# Case Study: A Nanobody at a Mixed Helical Surface of a Tail Assembly Chaperone

The target is a tail assembly chaperone from Alcaligenaceae, of the kind that helps build phage-type tails. The site poses a mixed chemical problem. One part is greasy, formed by V51, G54, L55 and M58. Beside it lie polar N47 and acidic D48, while R60 adds a positive charge at one edge. A second helical stretch offers P120, F123 and F127 alongside the basic residues R124 and K128. A binder must bury nonpolar surface here without stranding charges or setting like against like.

The structures and the effects on binding described here are all a prediction model's reasoned guesses; nothing was measured.

Target sequence: MAFIPAKRPIVAFPISVSVYTEDGSTVELSFTAQYRRAQRQELTDLNDGAVNHGLRSMGREPIEREDGKPIPAWPYDSDDAFLVDRMVGWSGVQNASGGEKPFSKEALAEVLSDYPELVPALFRGFFKAHEGAREKN

The binder is a nanobody, numbered sequentially along the chain shown, not by an antibody scheme. Its three binding loops are CDR1, CDR2 and CDR3.

Starting binder sequence: DVQLVESGGGVVQPGGSLRLSCVASGYTYGLNLMGWYRQAPGKEREKVAHIFFTGKINYADSAKGRFTISRDESKNTVYLQMNSLRPEDTAAYYCRADDWSLKKEYWGQGTLVTVSS

In the starting model, W100 in CDR3 and F52 in CDR2 covered the greasy patch, F53 met F123, R124 and F127, and K56 paired with D48. R96 lay near the target's R60, like charge facing like. This design was the first parent sequence.

## 1. Trial 1: W100L

W100, in CDR3, packed against the target's V51, G54, L55 and M58. The substitution put leucine there.

Entry — W100L, binder against the target: a large predicted regression from the parent sequence, which was retained. L100 kept G54 and M58 but lost V51 and L55. Leucine's smaller, non-aromatic side chain probably covered too little of the patch.

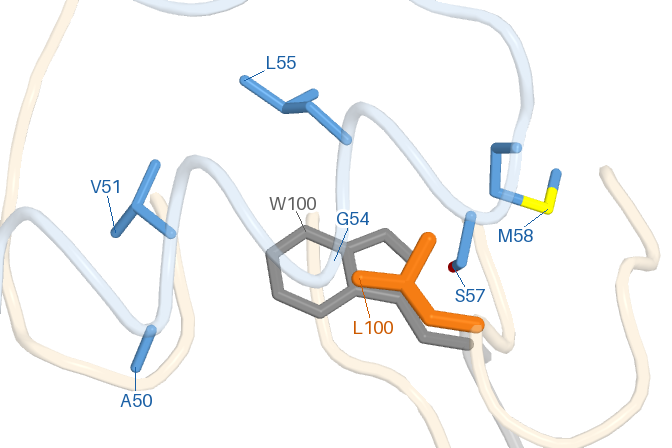
W100L, with the old side chain in gray, the new one in orange and target residues including V51, L55 and M58 in blue. Throughout, dashed lines are the polar contacts of just the one model drawn; the discussion ignores those that don't recur across predictions.

## 2. Trial 2: D98Y

D98, also in CDR3, rested against M58 of the target. Tyrosine replaced this short acid.

The D98Y variant was expected to show much weaker binding than the parent sequence, which stayed in place. Y98 touched M58 and R60 and formed a hydrogen bond to R60, yet W100 lost its contact with L55. The larger ring may have disturbed its neighbor, a cost the new contacts did not repay.

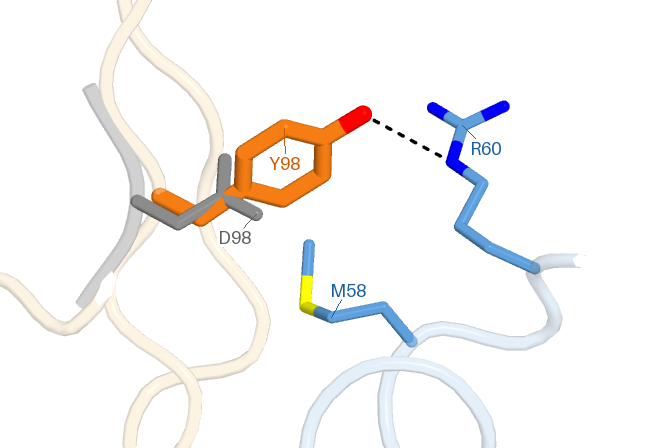
D98Y beside M58 and R60 of the target.

## 3. Trial 3: D98T

The same aspartate, with its contact to M58, was exchanged for threonine, which is similar in size but uncharged.

Owing to D98T, the modelled complex weakened, and the parent sequence was kept. T98 made only slight contact with M58, while the framework residue R71 gained a salt bridge with the target's E131. These contacts do not clearly explain the decline.

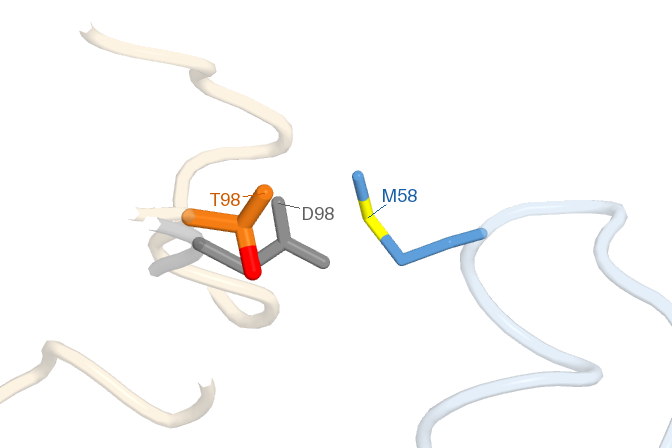
D98T beside M58 of the target.

## 4. Trial 4: N58D/R96I

Two substitutions were made together. N58, in CDR2, packed against the target's I63; R96, in CDR3, sat close to R60 with the same charge.

The binder with N58D/R96I was predicted to bind the target more avidly than the parent sequence, and both changes were carried forward. D58 still packed against I63, and I96 made little contact with R60. Y37 gained a hydrogen bond to R60, and D98 a salt bridge with it. Relief of like charge near R60 may have contributed, but the paired changes cannot be given separate credit.

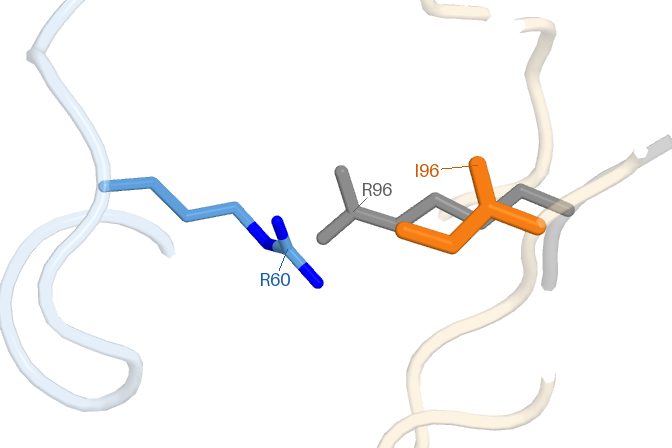
R96I, one of the two substitutions, beside R60 of the target.

## 5. Trial 5: F52W

F52, in CDR2, packed against V51, L55 and I63 in the new parent sequence. Tryptophan offered a larger aromatic surface.

For the F52W variant, the predicted strength of binding shrank, and the parent sequence stood. W52 held V51 and L55 but not I63; D58 also lost I63, and W100 lost L55. New contacts from Y29 to P120 and K64 to E66 did not compensate. The extra bulk probably fitted poorly among these neighbors.

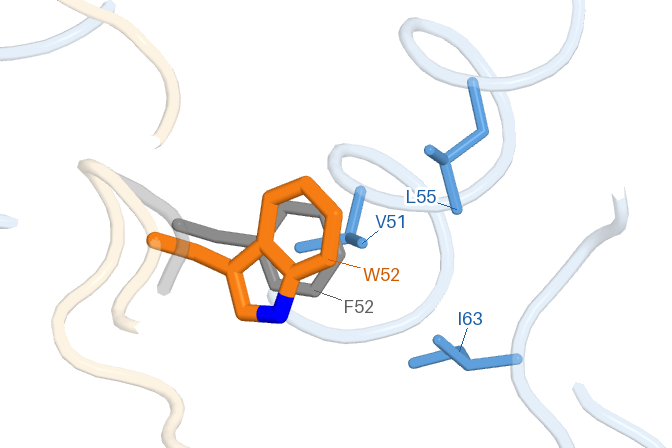
F52W beside V51, L55 and I63 of the target.

## 6. Trial 6: G30P

G30, in CDR1, lay at the margin of the target's P120 and R124, making little contact with either. Proline replaced it.

Entry — G30P, binder against the target: a predicted improvement on the parent sequence, and the change was carried forward. P30 packed against P120, E73 gained a salt bridge with R124, and K103 reached M58, although Y37 lost its hydrogen bond to R60. The likeliest gain is the added nonpolar surface against P120.

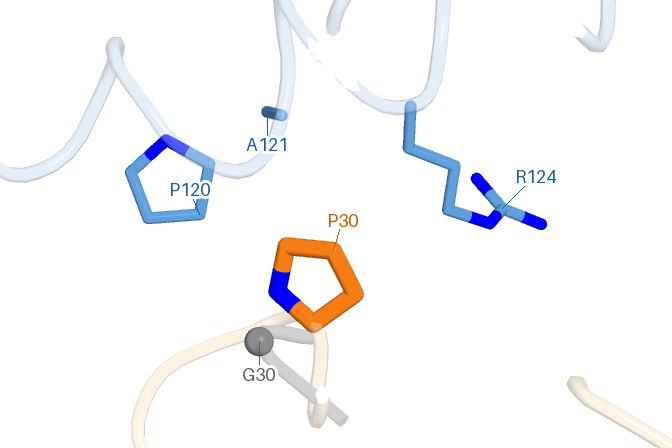
G30P beside P120, A121 and R124 of the target.

## 7. Trial 7: D98S

D98 now packed against M58 and formed a salt bridge with R60. Serine kept the position small and polar but removed the charge.

The D98S variant was expected to show binding roughly on par with the parent sequence, which was retained. S98 made only slight contact with M58. Y37 regained its hydrogen bond to R60, which may have offset the lost salt bridge, and T54 touched V51.

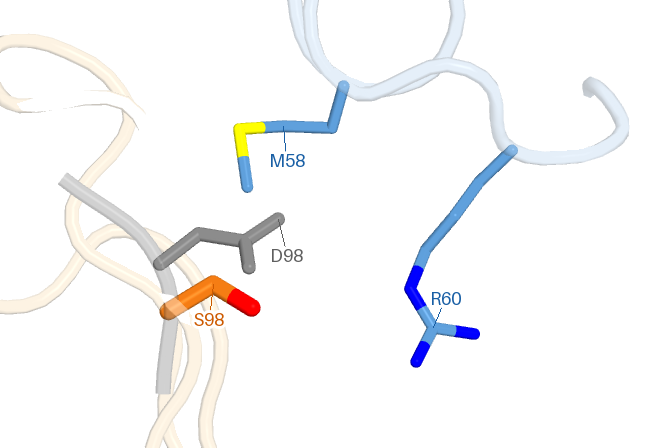
D98S beside M58 and R60 of the target.

## 8. Trial 8: T54Y

T54, in CDR2, packed against N47 and F127 and made two hydrogen bonds to N47, one from its backbone and one from its side chain. Tyrosine took its place.

Owing to T54Y, the complex weakened in the prediction, and the parent sequence remained. Y54 bonded to the backbone of N47 and packed against N47 and V51, but lost F127. P30, K56 and K103 lost their respective contacts with P120, V51 and M58. Tyrosine's size probably unsettled a compact arrangement.

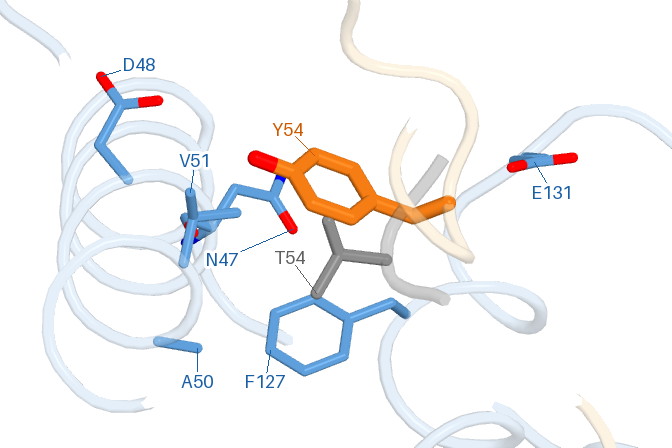
T54Y beside N47, V51 and F127 of the target.

## 9. Trial 9: F52E

F52, which packed against V51 and L55, was replaced by glutamate, exchanging an aromatic ring for a negative charge.

The binder with F52E was predicted to bind the target far less avidly than the parent sequence, which was kept. E52 touched V51 alone, T54 lost both hydrogen bonds to N47, and P30 lost P120. A charged side chain is a poor partner for valine and leucine, the probable root of the loss.

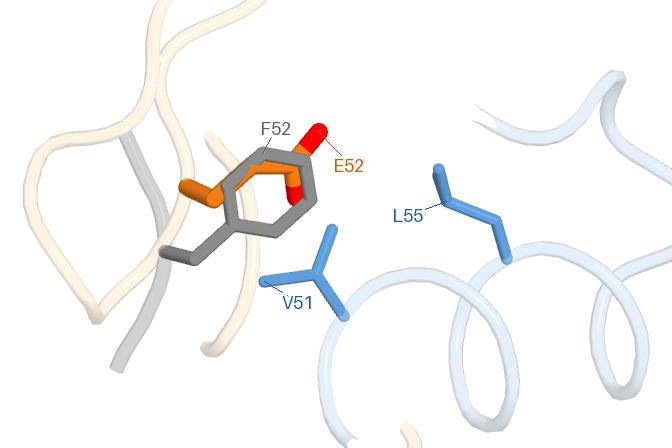
F52E beside V51 and L55 of the target.

## 10. Trial 10: D98F

D98, with its M58 contact and R60 salt bridge, was changed to phenylalanine, which is larger and uncharged.

For the D98F variant, the predicted strength of binding shrank greatly, and the parent sequence stood. F98 packed against both M58 and R60, but T54 lost its hydrogen bonds to N47 and P30 its contact with P120. The bulky ring probably gained local contact at the expense of the wider interface.

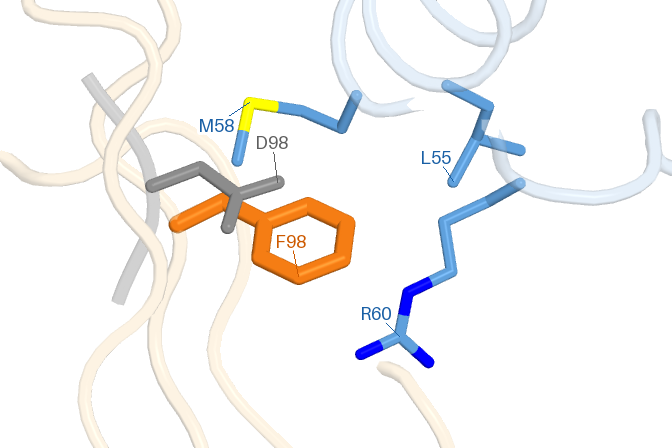
D98F beside L55, M58 and R60 of the target.

## 11. Trial 11: T54R

T54, bonded to N47 and packed against N47 and F127, was replaced by arginine, which is long and positively charged.

Entry — T54R, binder against the target: a predicted regression from the parent sequence, which was retained. R54 kept the packing and gained a salt bridge with E131, but both hydrogen bonds to N47 disappeared. P30, F53 and K56 also lost contacts, with P120, F123 and V51. The long side chain was probably too large for this place, despite its new ion pair.

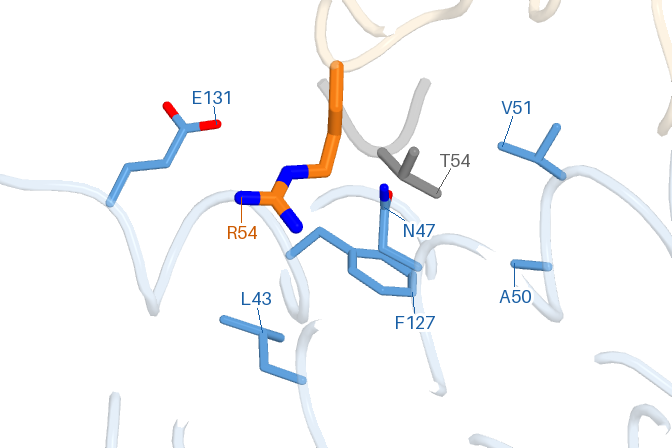
T54R beside N47, F127 and E131 of the target.

## 12. Trial 12: D98L

D98, still paired with R60 and packed against M58, was changed to leucine, nonpolar but not aromatic.

The D98L variant was expected to show weaker binding than the parent sequence, which stayed in place. L98 packed against M58 and R60, and Y37 bonded to R60. A nonpolar side chain is a poorer match than aspartate for R60's charge, a likely part of the cost.

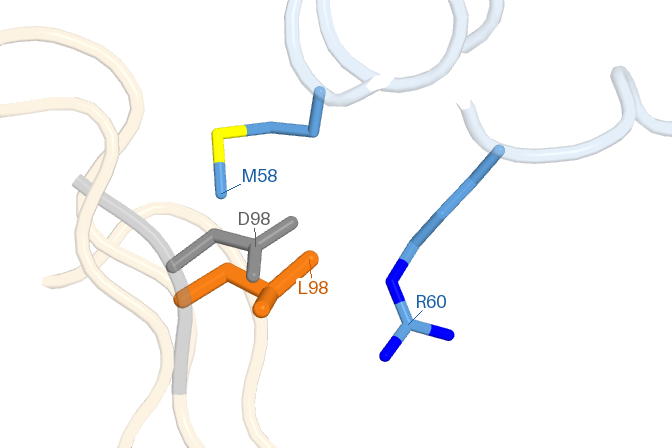
D98L beside M58 and R60 of the target.

## 13. Trial 13: Y29W/D98F

Two substitutions came together. Y29, in CDR1, lay lightly against E117 and P120; D98 held M58 and R60.

Owing to Y29W/D98F, the modelled complex weakened greatly, and the parent sequence was kept. W29 packed against P120 and F98 against M58 and R60, but P30 lost P120, K103 lost M58, and T54 lost its backbone hydrogen bond to N47. D98F alone had fared similarly, so its bulk is a plausible cause; the share due to Y29W is unknown.

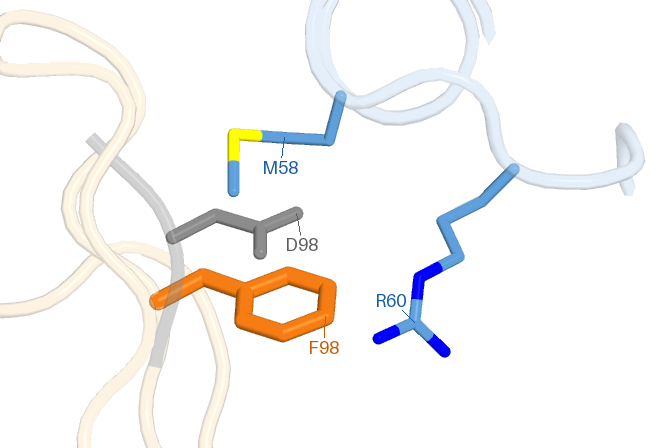
D98F, one of the two substitutions, beside M58 and R60 of the target.

## 14. Trial 14: L33D

L33, in CDR1, made marginal contact with L55 and R60. Aspartate replaced it.

The binder with L33D was predicted to bind the target far less avidly than the parent sequence, which remained. D33 stayed near L55, while T54 lost its hydrogen bonds to N47 and P30 its contact with P120. A negative charge beside nonpolar L55 was probably unfavorable.

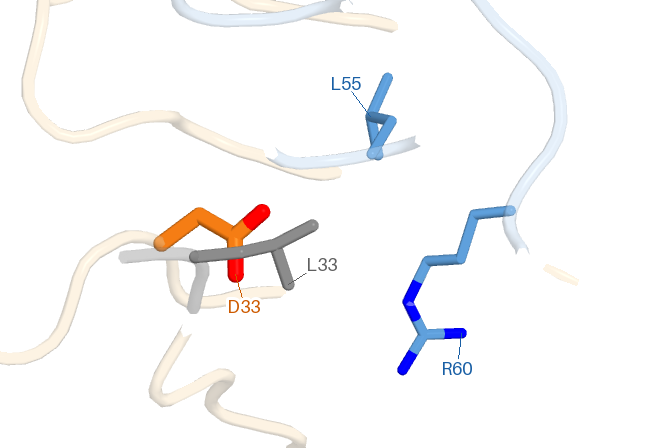
L33D beside L55 and R60 of the target.

## 15. Trial 15: F52L

F52, packed against V51 and L55, was changed to leucine, which stayed nonpolar but gave up the ring.

For the F52L variant, the predicted strength of binding shrank, and the parent sequence stood. L52 reached only V51; T54 lost its hydrogen bonds to N47, and P30 lost P120. The smaller side chain probably left L55 poorly covered.

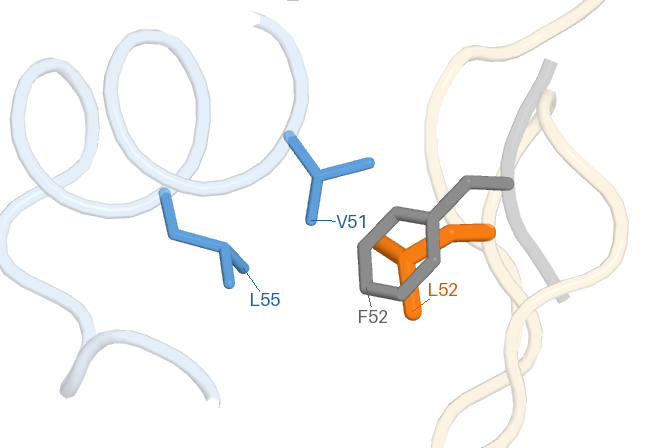
F52L beside V51 and L55 of the target.

## 16. Trial 16: Y29H/G55L

Two substitutions were combined. Y29 lay lightly against E117 and P120, and G55, in CDR2, only grazed E131.

Entry — Y29H/G55L, binder against the target: little predicted change from the parent sequence, which was retained. H29 packed against P120, and L55 of the binder against K128 and E131. Why these added contacts brought no gain is unclear, and the two effects cannot be separated.

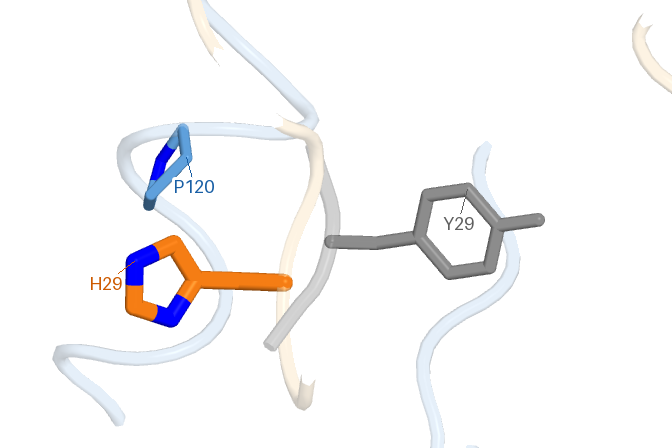
Y29H, one of the two substitutions, beside P120 of the target.

## 17. Trial 17: Y29N

Y29, with its light contacts to E117 and P120, was changed alone to asparagine, smaller and polar.

The Y29N variant was expected to show binding about on par with the parent sequence, which was kept. N29 packed against P120, while K103 lost M58. The near-equal result suggests that the tyrosine ring contributed little here.

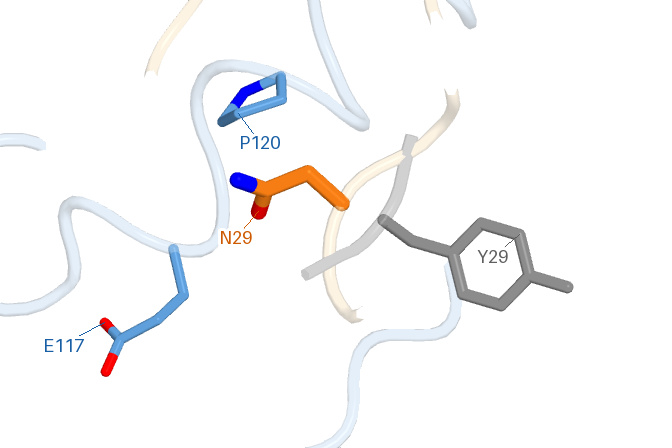
Y29N beside E117 and P120 of the target.

## 18. Trial 18: S101R

S101, in CDR3, had no steady contact with the target. Arginine added length and a positive charge.

Owing to S101R, the complex strengthened in the prediction, and the change was carried forward. R101 formed a salt bridge with D79 and packed against V119 and P120. Opposite charges meeting at a previously unused position offer a simple likely reason.

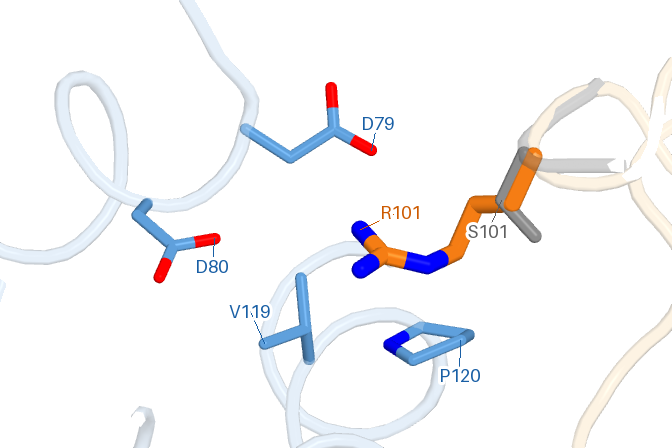
S101R beside D79, D80, V119 and P120 of the target.

## The Final Design and What This Target Wants

The overall best design carried N58D, R96I, G30P and S101R, and its predicted binding was far stronger than that of the starting design.

Final binder sequence: DVQLVESGGGVVQPGGSLRLSCVASGYTYPLNLMGWYRQAPGKEREKVAHIFFTGKIDYADSAKGRFTISRDESKNTVYLQMNSLRPEDTAAYYCIADDWRLKKEYWGQGTLVTVSS

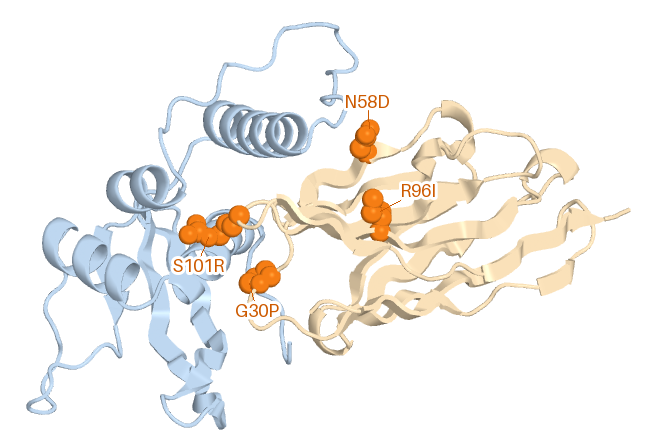
The final complex, with the target in pale blue, the binder in pale orange and the side chains changed from the start as orange spheres.

The predictions favored a broad aromatic core on the greasy patch. Position 52 wanted phenylalanine: tryptophan and leucine weakened the modelled complex, and glutamate did so severely. Position 100 wanted tryptophan over leucine, the only alternative tried. Position 33 favored leucine over aspartate.

Around that core, size mattered. Position 54 favored threonine, small and able to bond to N47, over tyrosine or arginine. Position 98 suited a small polar residue: aspartate and serine were nearly equal, leucine was worse, and phenylalanine and tyrosine were much worse. Threonine also lost ground there, but before R96I was present, so small size alone is no guarantee.

At the edges, proline at position 30 met P120, and arginine at position 101 met D79. Isoleucine at 96 removed a like charge near R60, though its benefit cannot be separated from that of N58D. Position 29 was permissive, with asparagine doing about as well as tyrosine.

For a new binder, the predictions favor aromatic cover for V51 and L55, compact polar contact with N47, and an opposite charge for D79. They advise against acids on the greasy patch and bulky side chains at positions 54 and 98. Contacts such as K56 with D48 and E105 with R60 persisted in the final model, but neither residue was varied, so their importance remains untested.